Student: The target is a DUF4259 domain-containing protein from Pirellulaceae.

Target sequence: MGAWGYEIFDNDTACDWLDSLTVCDDLSWIETTLETSINAEDHLDVDQASEALAACEAIAHLRGRPGLHEASLDQLNRWVDRHKHLNTDHLVPLATQALARITSDDCQLKQQWQQTDQFEQWVATVEDVGRRIV

Starting minibinder: ELSFEERLERFEETFELLLELFKIALEKRDERLVAIIARRFRIARVEFLKSVPREERAEVMKLAREFMKMMRREARRARRRERRRRRRRRQ

Here is the predicted structure of the unmutated complex.
Amino acid sequence: MGAWGYEIFDNDTACDWLDSLTVCDDLSWIETTLETSINAEDHLDVDQASEALAACEAIAHLRGRPGLHEASLDQLNRWVDRHKHLNTDHLVPLATQALARITSDDCQLKQQWQQTDQFEQWVATVEDVGRRIV
Amino acid sequence: ELSFEERLERFEETFELLLELFKIALEKRDERLVAIIARRFRIARVEFLKSVPREERAEVMKLAREFMKMMRREARRARRRERRRRRRRRQ
């Protein structure tokens, strides 16, 4: 996976995920992404976790609480503006479950960041989006 | 009406065709066609995922992700070829 930082959209996988979101007219892409992460067998891989974090940020945007580093993403902002009318309450427990998997010891993205000097910054990023989806 | 397996086969065939057209568009330096093909694949991926039974979604997302990696690999190869062409012209 191509990654250049620890923020949610600092990687190719999350950016590809956002591209796919922009052609969707409902919440199903977000729902499918979170369900896939929750139900991942054996472990949660780097790509699954990266997509789940992007989905969590999209939920935070829809709920009026965009992240500091993500608030300037024009592509996401335009999509969110078109879909503010959708009810997101059912997404909150899905996102919470996905974040539990992302922070668990069987998440490969977490394992990867644990080997770097930026692990605490990555953890703070994950915890921040978790606070913003509720 | 098509079965899930028939729809999956059609999705794989569609991706293979789009990847070949993507390679051709990159070789011809046709940036507009490159963008059209990439958007076409993203739309097809989302539409297919909407039809997938819950128990199959993880495997289909994995497959779609691998297809996107292949497209990025081809784009990187094309950029490397272009950089080599520019260096030769300066010499």
């Amino acid at each position: 996976m191509g990654a250049w930082g620890y923020e949610i959209f600092d990687n190719d996988t999350a950016c590809d995920w956002l591209d796919s979101l922009t052609v969707c007219d409902d919440l199903s892409w977000i729902e499918t992404t979170l369900e896939t992460s929750i139900n991942a067998e054996d472990h949660l891989d780097v790509d699954q976790a990266s997509e789940a974090l992007a989905a969590c940020e999209a939920i935070a945007h829809l709920r009026g609480r965009p992240g500091l580093h993500e608030a300037s993403l024009d592509q996401l902002n335009r999509w969110v503006d078109r879909h503010k009318h959708l009810n997101t309450d059912h997404l909150v427990p899905l996102a919470t479950q996905a974040l539990a998997r992302i922070t668990s010891d069987d998440c490969q993205l977490k394992q990867q960041w644990q080997q770097t000097d930026q692990f605490e910054q990555w953890v703070a990023t994950v915890e921040d989006v978790g606070r913003r989806i509720v | 009406e098509l079965s899930f397996e028939e729809r999956l086969e059609r999705f794989e065939e569609t991706f293979e065709l789009l990847l070949e057209l993507f390679k051709i568009a990159l070789e011809k330096r046709d940036e507009r066609l490159v963008a059209i093909i990439a958007r076409r694949f993203r739309i097809a991926r989302v539409e297919f995922l909407k039809s997938v039974p819950r128990e199959e979604r993880a495997e289909v997302m994995k497959l779609a992700r691998e297809f996107m990696k292949m497209m990025r690999r081809e784009a990187r190869r094309a950029r490397r070829r272009e950089r080599r062409r520019r260096r030769r012209r300066r010499q």

Tutor: Every structure and every verdict on binding here comes from computation, not from experiment.

Student: What does R65K do to the starting binder?

Tutor: It is predicted to bind far more weakly. R65, in the binder's third helix, lies against target D47 and forms a salt bridge with target E51. With lysine, the complex has no reliable placement, so its contacts can't be read. Since lysine keeps the positive charge, I infer that arginine's longer reach or its broad, hydrogen-bonding guanidinium group matters here. We keep the starting design.

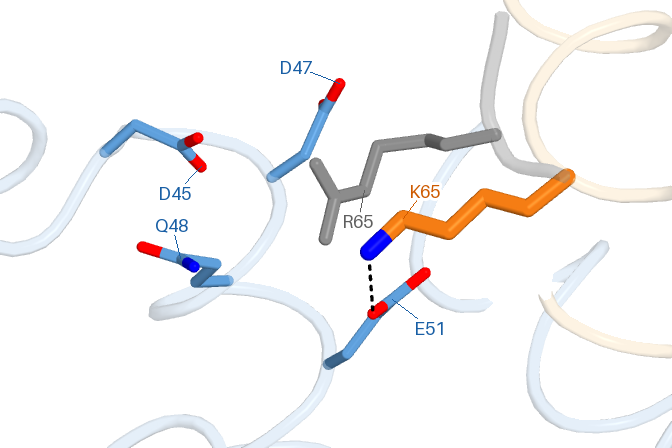
R65K beside target D45, D47, Q48 and E51, with the old side chain gray, the new one orange and target residues blue. Each close-up shows one of several predicted models, with close polar atoms joined by dashes; only those that persist from model to model count as bonds in the text.

Student: How about K50H/R57W/R72H?

Tutor: That variant comes out behind the start in the prediction. Originally, binder K50 pairs with target D26, R57 rests on target T32, and R72 forms salt bridges with target D12 and D16. The variant's pose is too uncertain to describe. Mostly uncharged histidines could give up those charge pairs, and tryptophan adds bulk, but no single change can be blamed.

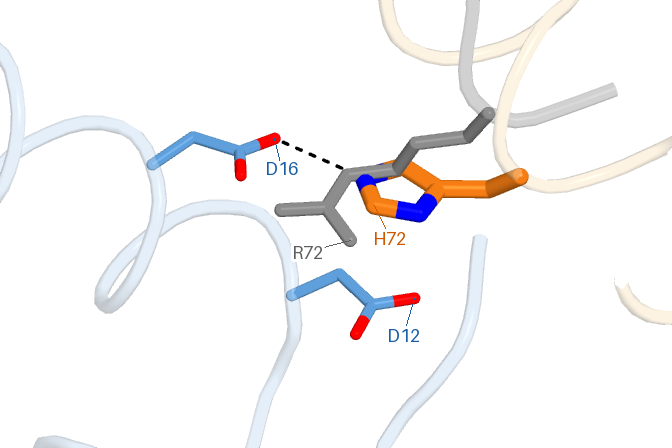
R72H with target D12 and D16.

Student: And R65N?

Tutor: The calculation strongly disfavors it relative to the start. Again there is no dependable pose. Asparagine is short and neutral, so it probably cannot replace arginine's reach across target D47 or its salt bridge to E51. R65 stays.

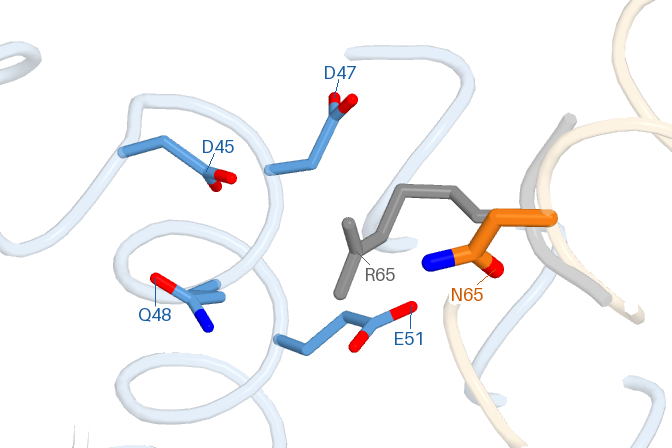
R65N, with the variant laid onto the earlier design's pose, near target D45, D47, Q48 and E51.

Student: What happens with L49F?

Tutor: This variant is predicted to bind much more tightly, and it becomes the best design so far. In the binder's second helix, L49 touches target W29, while F49 spreads across target S28, W29 and T32. The larger, flat ring plausibly covers more of the surface around the tryptophan. Nearby, binder K50 gains a salt bridge with target D25, and binder R57 slips away from T32, so the benefit may extend beyond the ring itself.

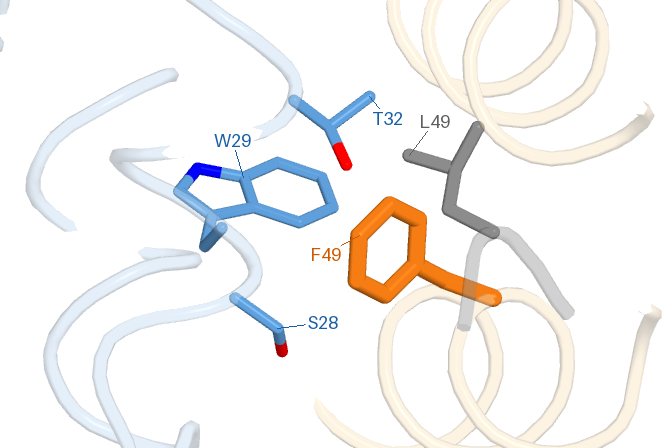
L49F with target S28, W29 and T32.

Student: With F49 in place, what does R42A do?

Tutor: It comes out ahead in the prediction and is carried forward. R42, also in the second helix, lies against target D19 and forms a salt bridge with it. Alanine gives that up and touches target V23 instead. An exposed salt bridge can be worth little because water competes for both charges, but these contacts don't clearly explain the gain.

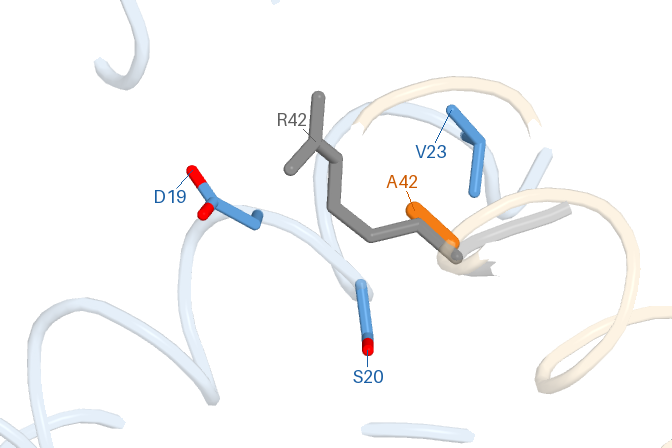
R42A with target D19, S20 and V23.

Student: What about I43V, next door?

Tutor: The prediction is essentially level with the best design so far. Both side chains sit against target V23. Valine is also branched and nonpolar, just a carbon smaller, and apparently serves this contact about as well. I43 is retained.

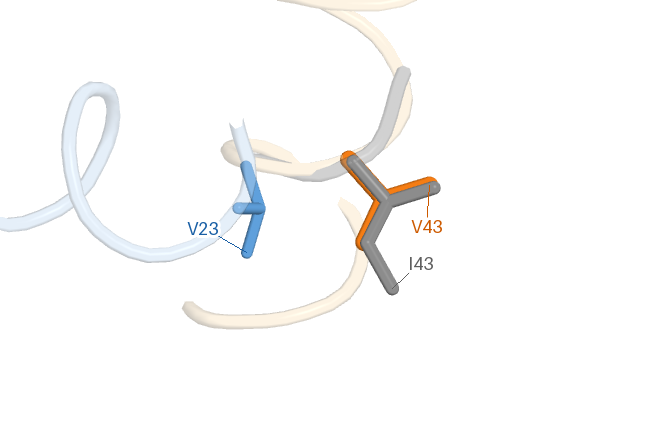
I43V with target V23.

Student: How does R10I/R45T/M68N fare?

Tutor: It is expected to be a stronger binder, and all three changes join the best design so far. Position 10, in the binder's first helix, has no lasting target contact with either residue. R45 donates a hydrogen bond to target S20, whereas T45 nestles against target W29. In the third helix, N68 touches target D16 just as M68 does. Threonine may help enclose the tryptophan, and polar asparagine may suit an aspartate neighbor, but the credit belongs to the set.

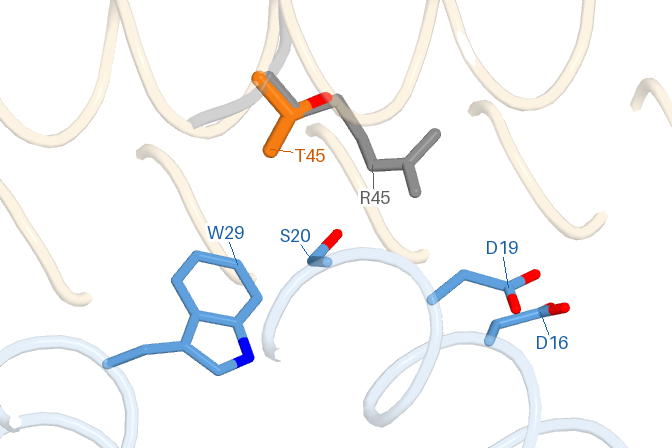
R45T with target D16, D19, S20 and W29.

Student: What does K50H do alone on that design?

Tutor: Predicted binding hardly moves. Binder K50 forms salt bridges with D25 and D26 in a target loop, and histidine replaces them with hydrogen bonds to target D26 and S28. The positive charge seems dispensable here. This also hints that K50H need not have caused the earlier setback, though the surrounding design now differs. K50 remains.

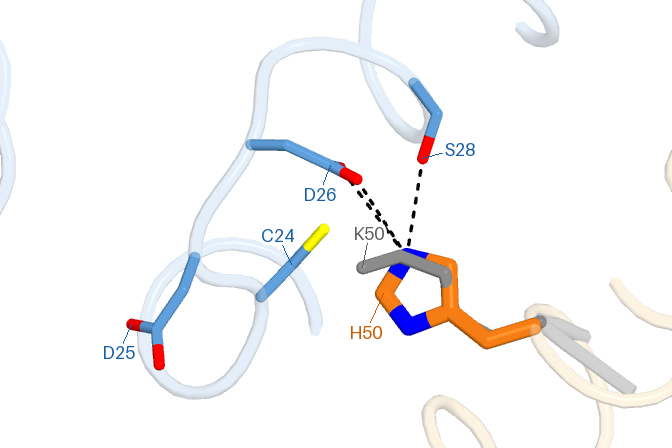
K50H with target C24, D25, D26 and S28.

Student: And M61V?

Tutor: The calculation has no real preference between this and the best design so far. M61 extends from the binder's third helix over target W29, T32 and T33, while the shorter valine reaches only W29. Nonpolar contact with the tryptophan may be the useful part, with the threonines adding little. We stay with methionine.

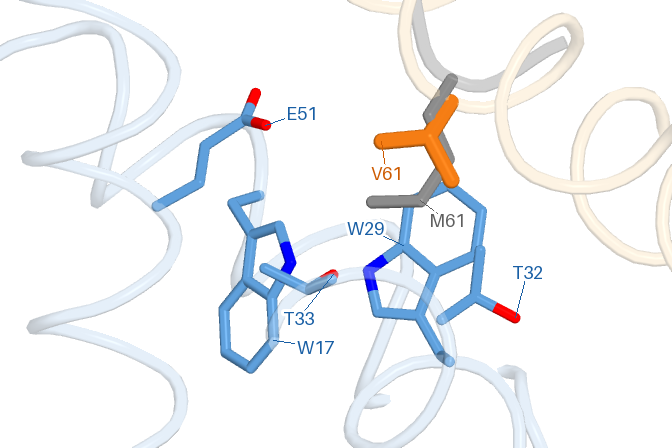
M61V with target W17, W29, T32, T33 and E51.

Student: What about R57Q?

Tutor: It is expected to bind about equally well. By now binder R57 only grazes target S28 and T32. Glutamine makes a hydrogen bond to T32, but that brings no clear gain, perhaps because it merely replaces a bond to water. The change is not adopted.

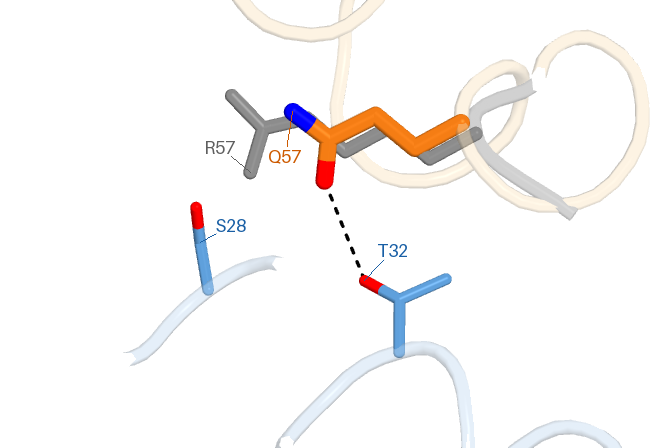
R57Q with target S28 and T32.

Student: What comes of V34A/K50Q/R88G?

Tutor: This one ties with the best design so far in the prediction, and is set aside. Binder positions 34 and 88, in the second and third helices, make no persistent target contact before or after. Q50 loses lysine's salt bridges to target D25 and D26 and only brushes the stretch from C24 to S28. Unless the other changes compensate, those salt bridges appear to contribute little.

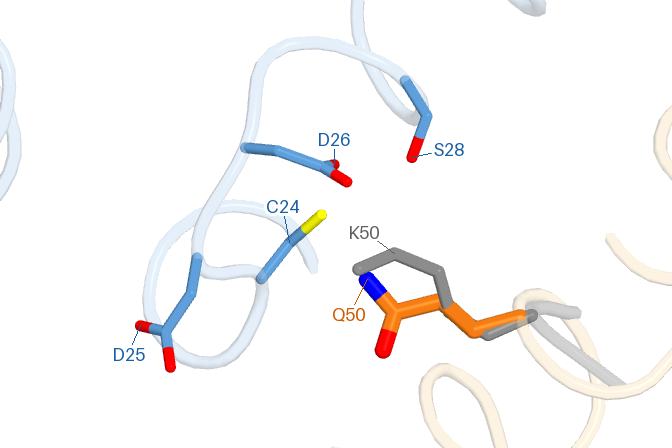
K50Q with target C24, D25, D26 and S28.

Student: What if the change is R57A?

Tutor: Predicted binding is again about the same. Arginine's faint contact with target S28 and T32 becomes alanine's faint contact with T32, and binder R54 picks up a salt bridge with target E31. With arginine, glutamine and alanine all comparable, position 57 looks peripheral, although that doesn't establish room for tryptophan. R57 is kept.

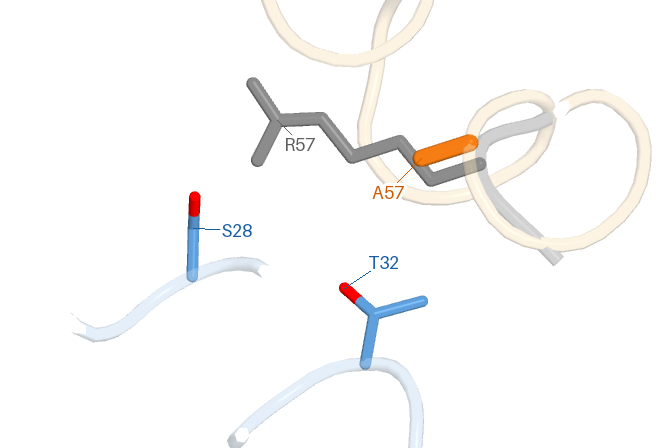
R57A with target S28 and T32.

Student: How does V46Y/R65Y/R72K compare?

Tutor: It is expected to be a weaker binder than the best design so far. Binder V46 sits on target S20, V23 and C24. Tyrosine keeps V23 and C24 and hydrogen-bonds to target D25 and D26, including the backbone of D25. Y65 touches and hydrogen-bonds to target D47 but loses the salt bridge to E51. K72 still pairs with target D16, though no longer with D12.

Elsewhere, binder A42 settles against V23, K50 lets go of D25, and N68 leaves D16. Losing R65 is a reasonable suspect given the earlier variants, but this one doesn't isolate it. The new hydrogen bonds evidently don't make up the difference, and nothing is carried forward.

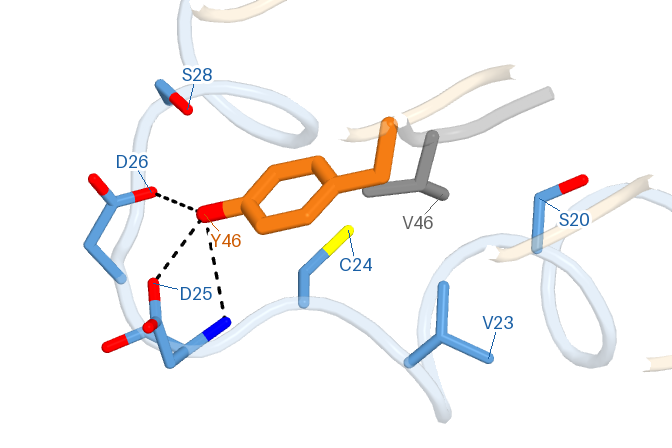
V46Y with target S20, V23, C24, D25, D26 and S28.

Student: And F49L/K50I/R54V?

Tutor: The calculation disfavors it, so the best design so far stands. Binder L49 reaches the same target residues as F49, namely S28, W29 and T32. I50 loses the salt bridges to target D25 and D26, and V54, in the third helix, loses the one to target E35. Neither finds a steady replacement, while binder R57 leans back onto T32. The earlier L49F result suggests that the ring fills this spot better even when the neighbors match, but the lost charges could contribute too.

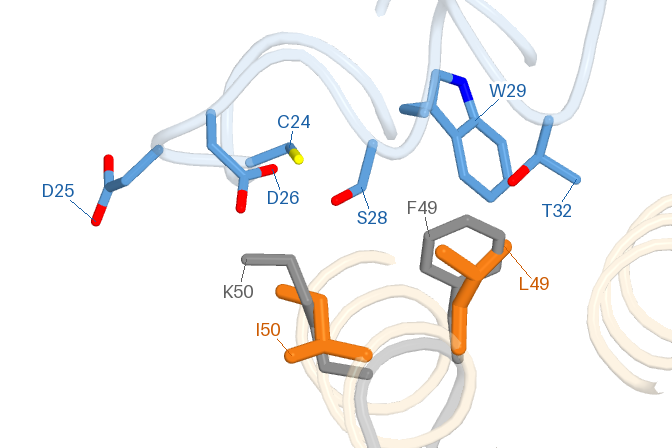
F49L and K50I with target C24, D25, D26, S28, W29 and T32.

Student: What does N68H do?

Tutor: It leaves the prediction practically unchanged. Histidine lies against target D16, as the binder's asparagine does. Either polar side chain seems acceptable beside that aspartate, and the ring offers no evident advantage. N68 stays.

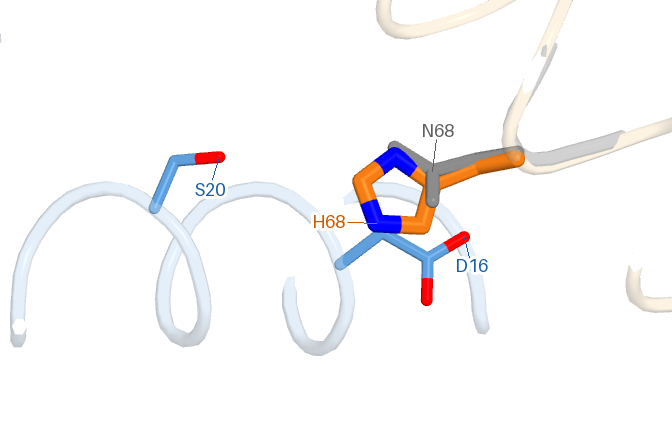
N68H with target D16 and S20.

Student: What about A42R, restoring the original residue?

Tutor: It comes out about even in the prediction, and A42 is retained. Alanine now only skims target D19, S20 and V23. Arginine lies against D19 and S20 and forms salt bridges with target D16 and D19, yet gains nothing overall. Alanine's earlier advantage may have depended on its surroundings, since binder positions 10, 45 and 68 have changed in between. In neither setting do arginine's salt bridges put it ahead.

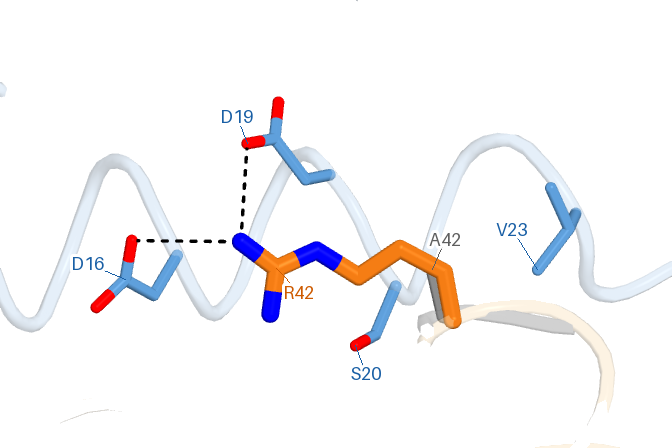
A42R with target D16, D19, S20 and V23.

Student: And K69S?

Tutor: The calculation finds little to choose between it and the best design so far. K69, in the binder's third helix, forms a salt bridge with target D47, and serine makes no lasting contact. That pairing seems expendable, unlike the arginine one helical turn away at 65. The change is not kept.

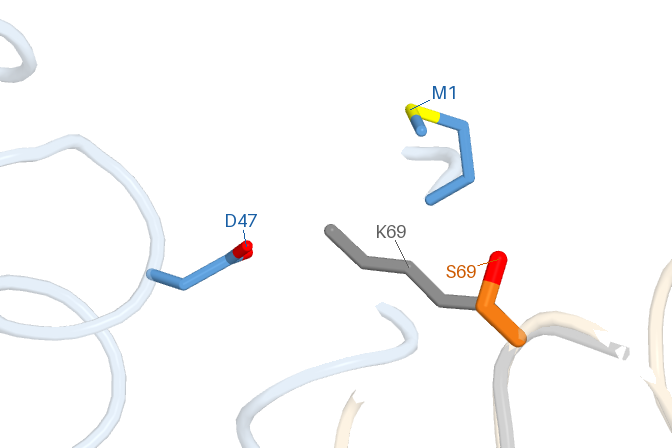
K69S with target M1 and D47.

Student: Which design is best overall?

Tutor: The one carrying R10I/R42A/R45T/L49F/M68N. It is predicted to bind far more tightly than the start, and its interface is modelled with confidence.

Final sequence: ELSFEERLEIFEETFELLLELFKIALEKRDERLVAIIARRFAIATVEFFKSVPREERAEVMKLAREFNKMMRREARRARRRERRRRRRRRQ

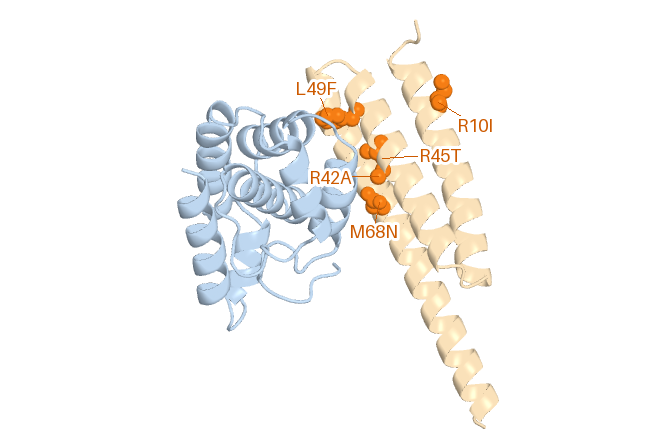
The whole final complex, with the target pale blue, the binder pale orange and the side chains that differ from the start as orange spheres.

Student: So what does this target want from a binder?

Tutor: The predictions most clearly favor phenylalanine at binder position 49, over target S28, W29 and T32, and arginine at 65, against target D47 and E51. Around these, the favored design places T45 and nonpolar M61 against target W29, with I43 and V46 on target V23. Valine also serves at 43 or 61. Binder N68 and R72 face target D16, and R72 also reaches D12. Histidine is tolerated at 68. Keeping R72 is prudent, although its replacements appear only in combinations, as do those of V46 and R54.

The surface is acidic, but the predictions don't reward every salt bridge, and binder positions 42, 50, 57 and 69 all accept uncharged residues. What they argue against is replacing R65, even with lysine, shrinking F49 back to leucine, and giving up several charge pairs to different parts of the target at once.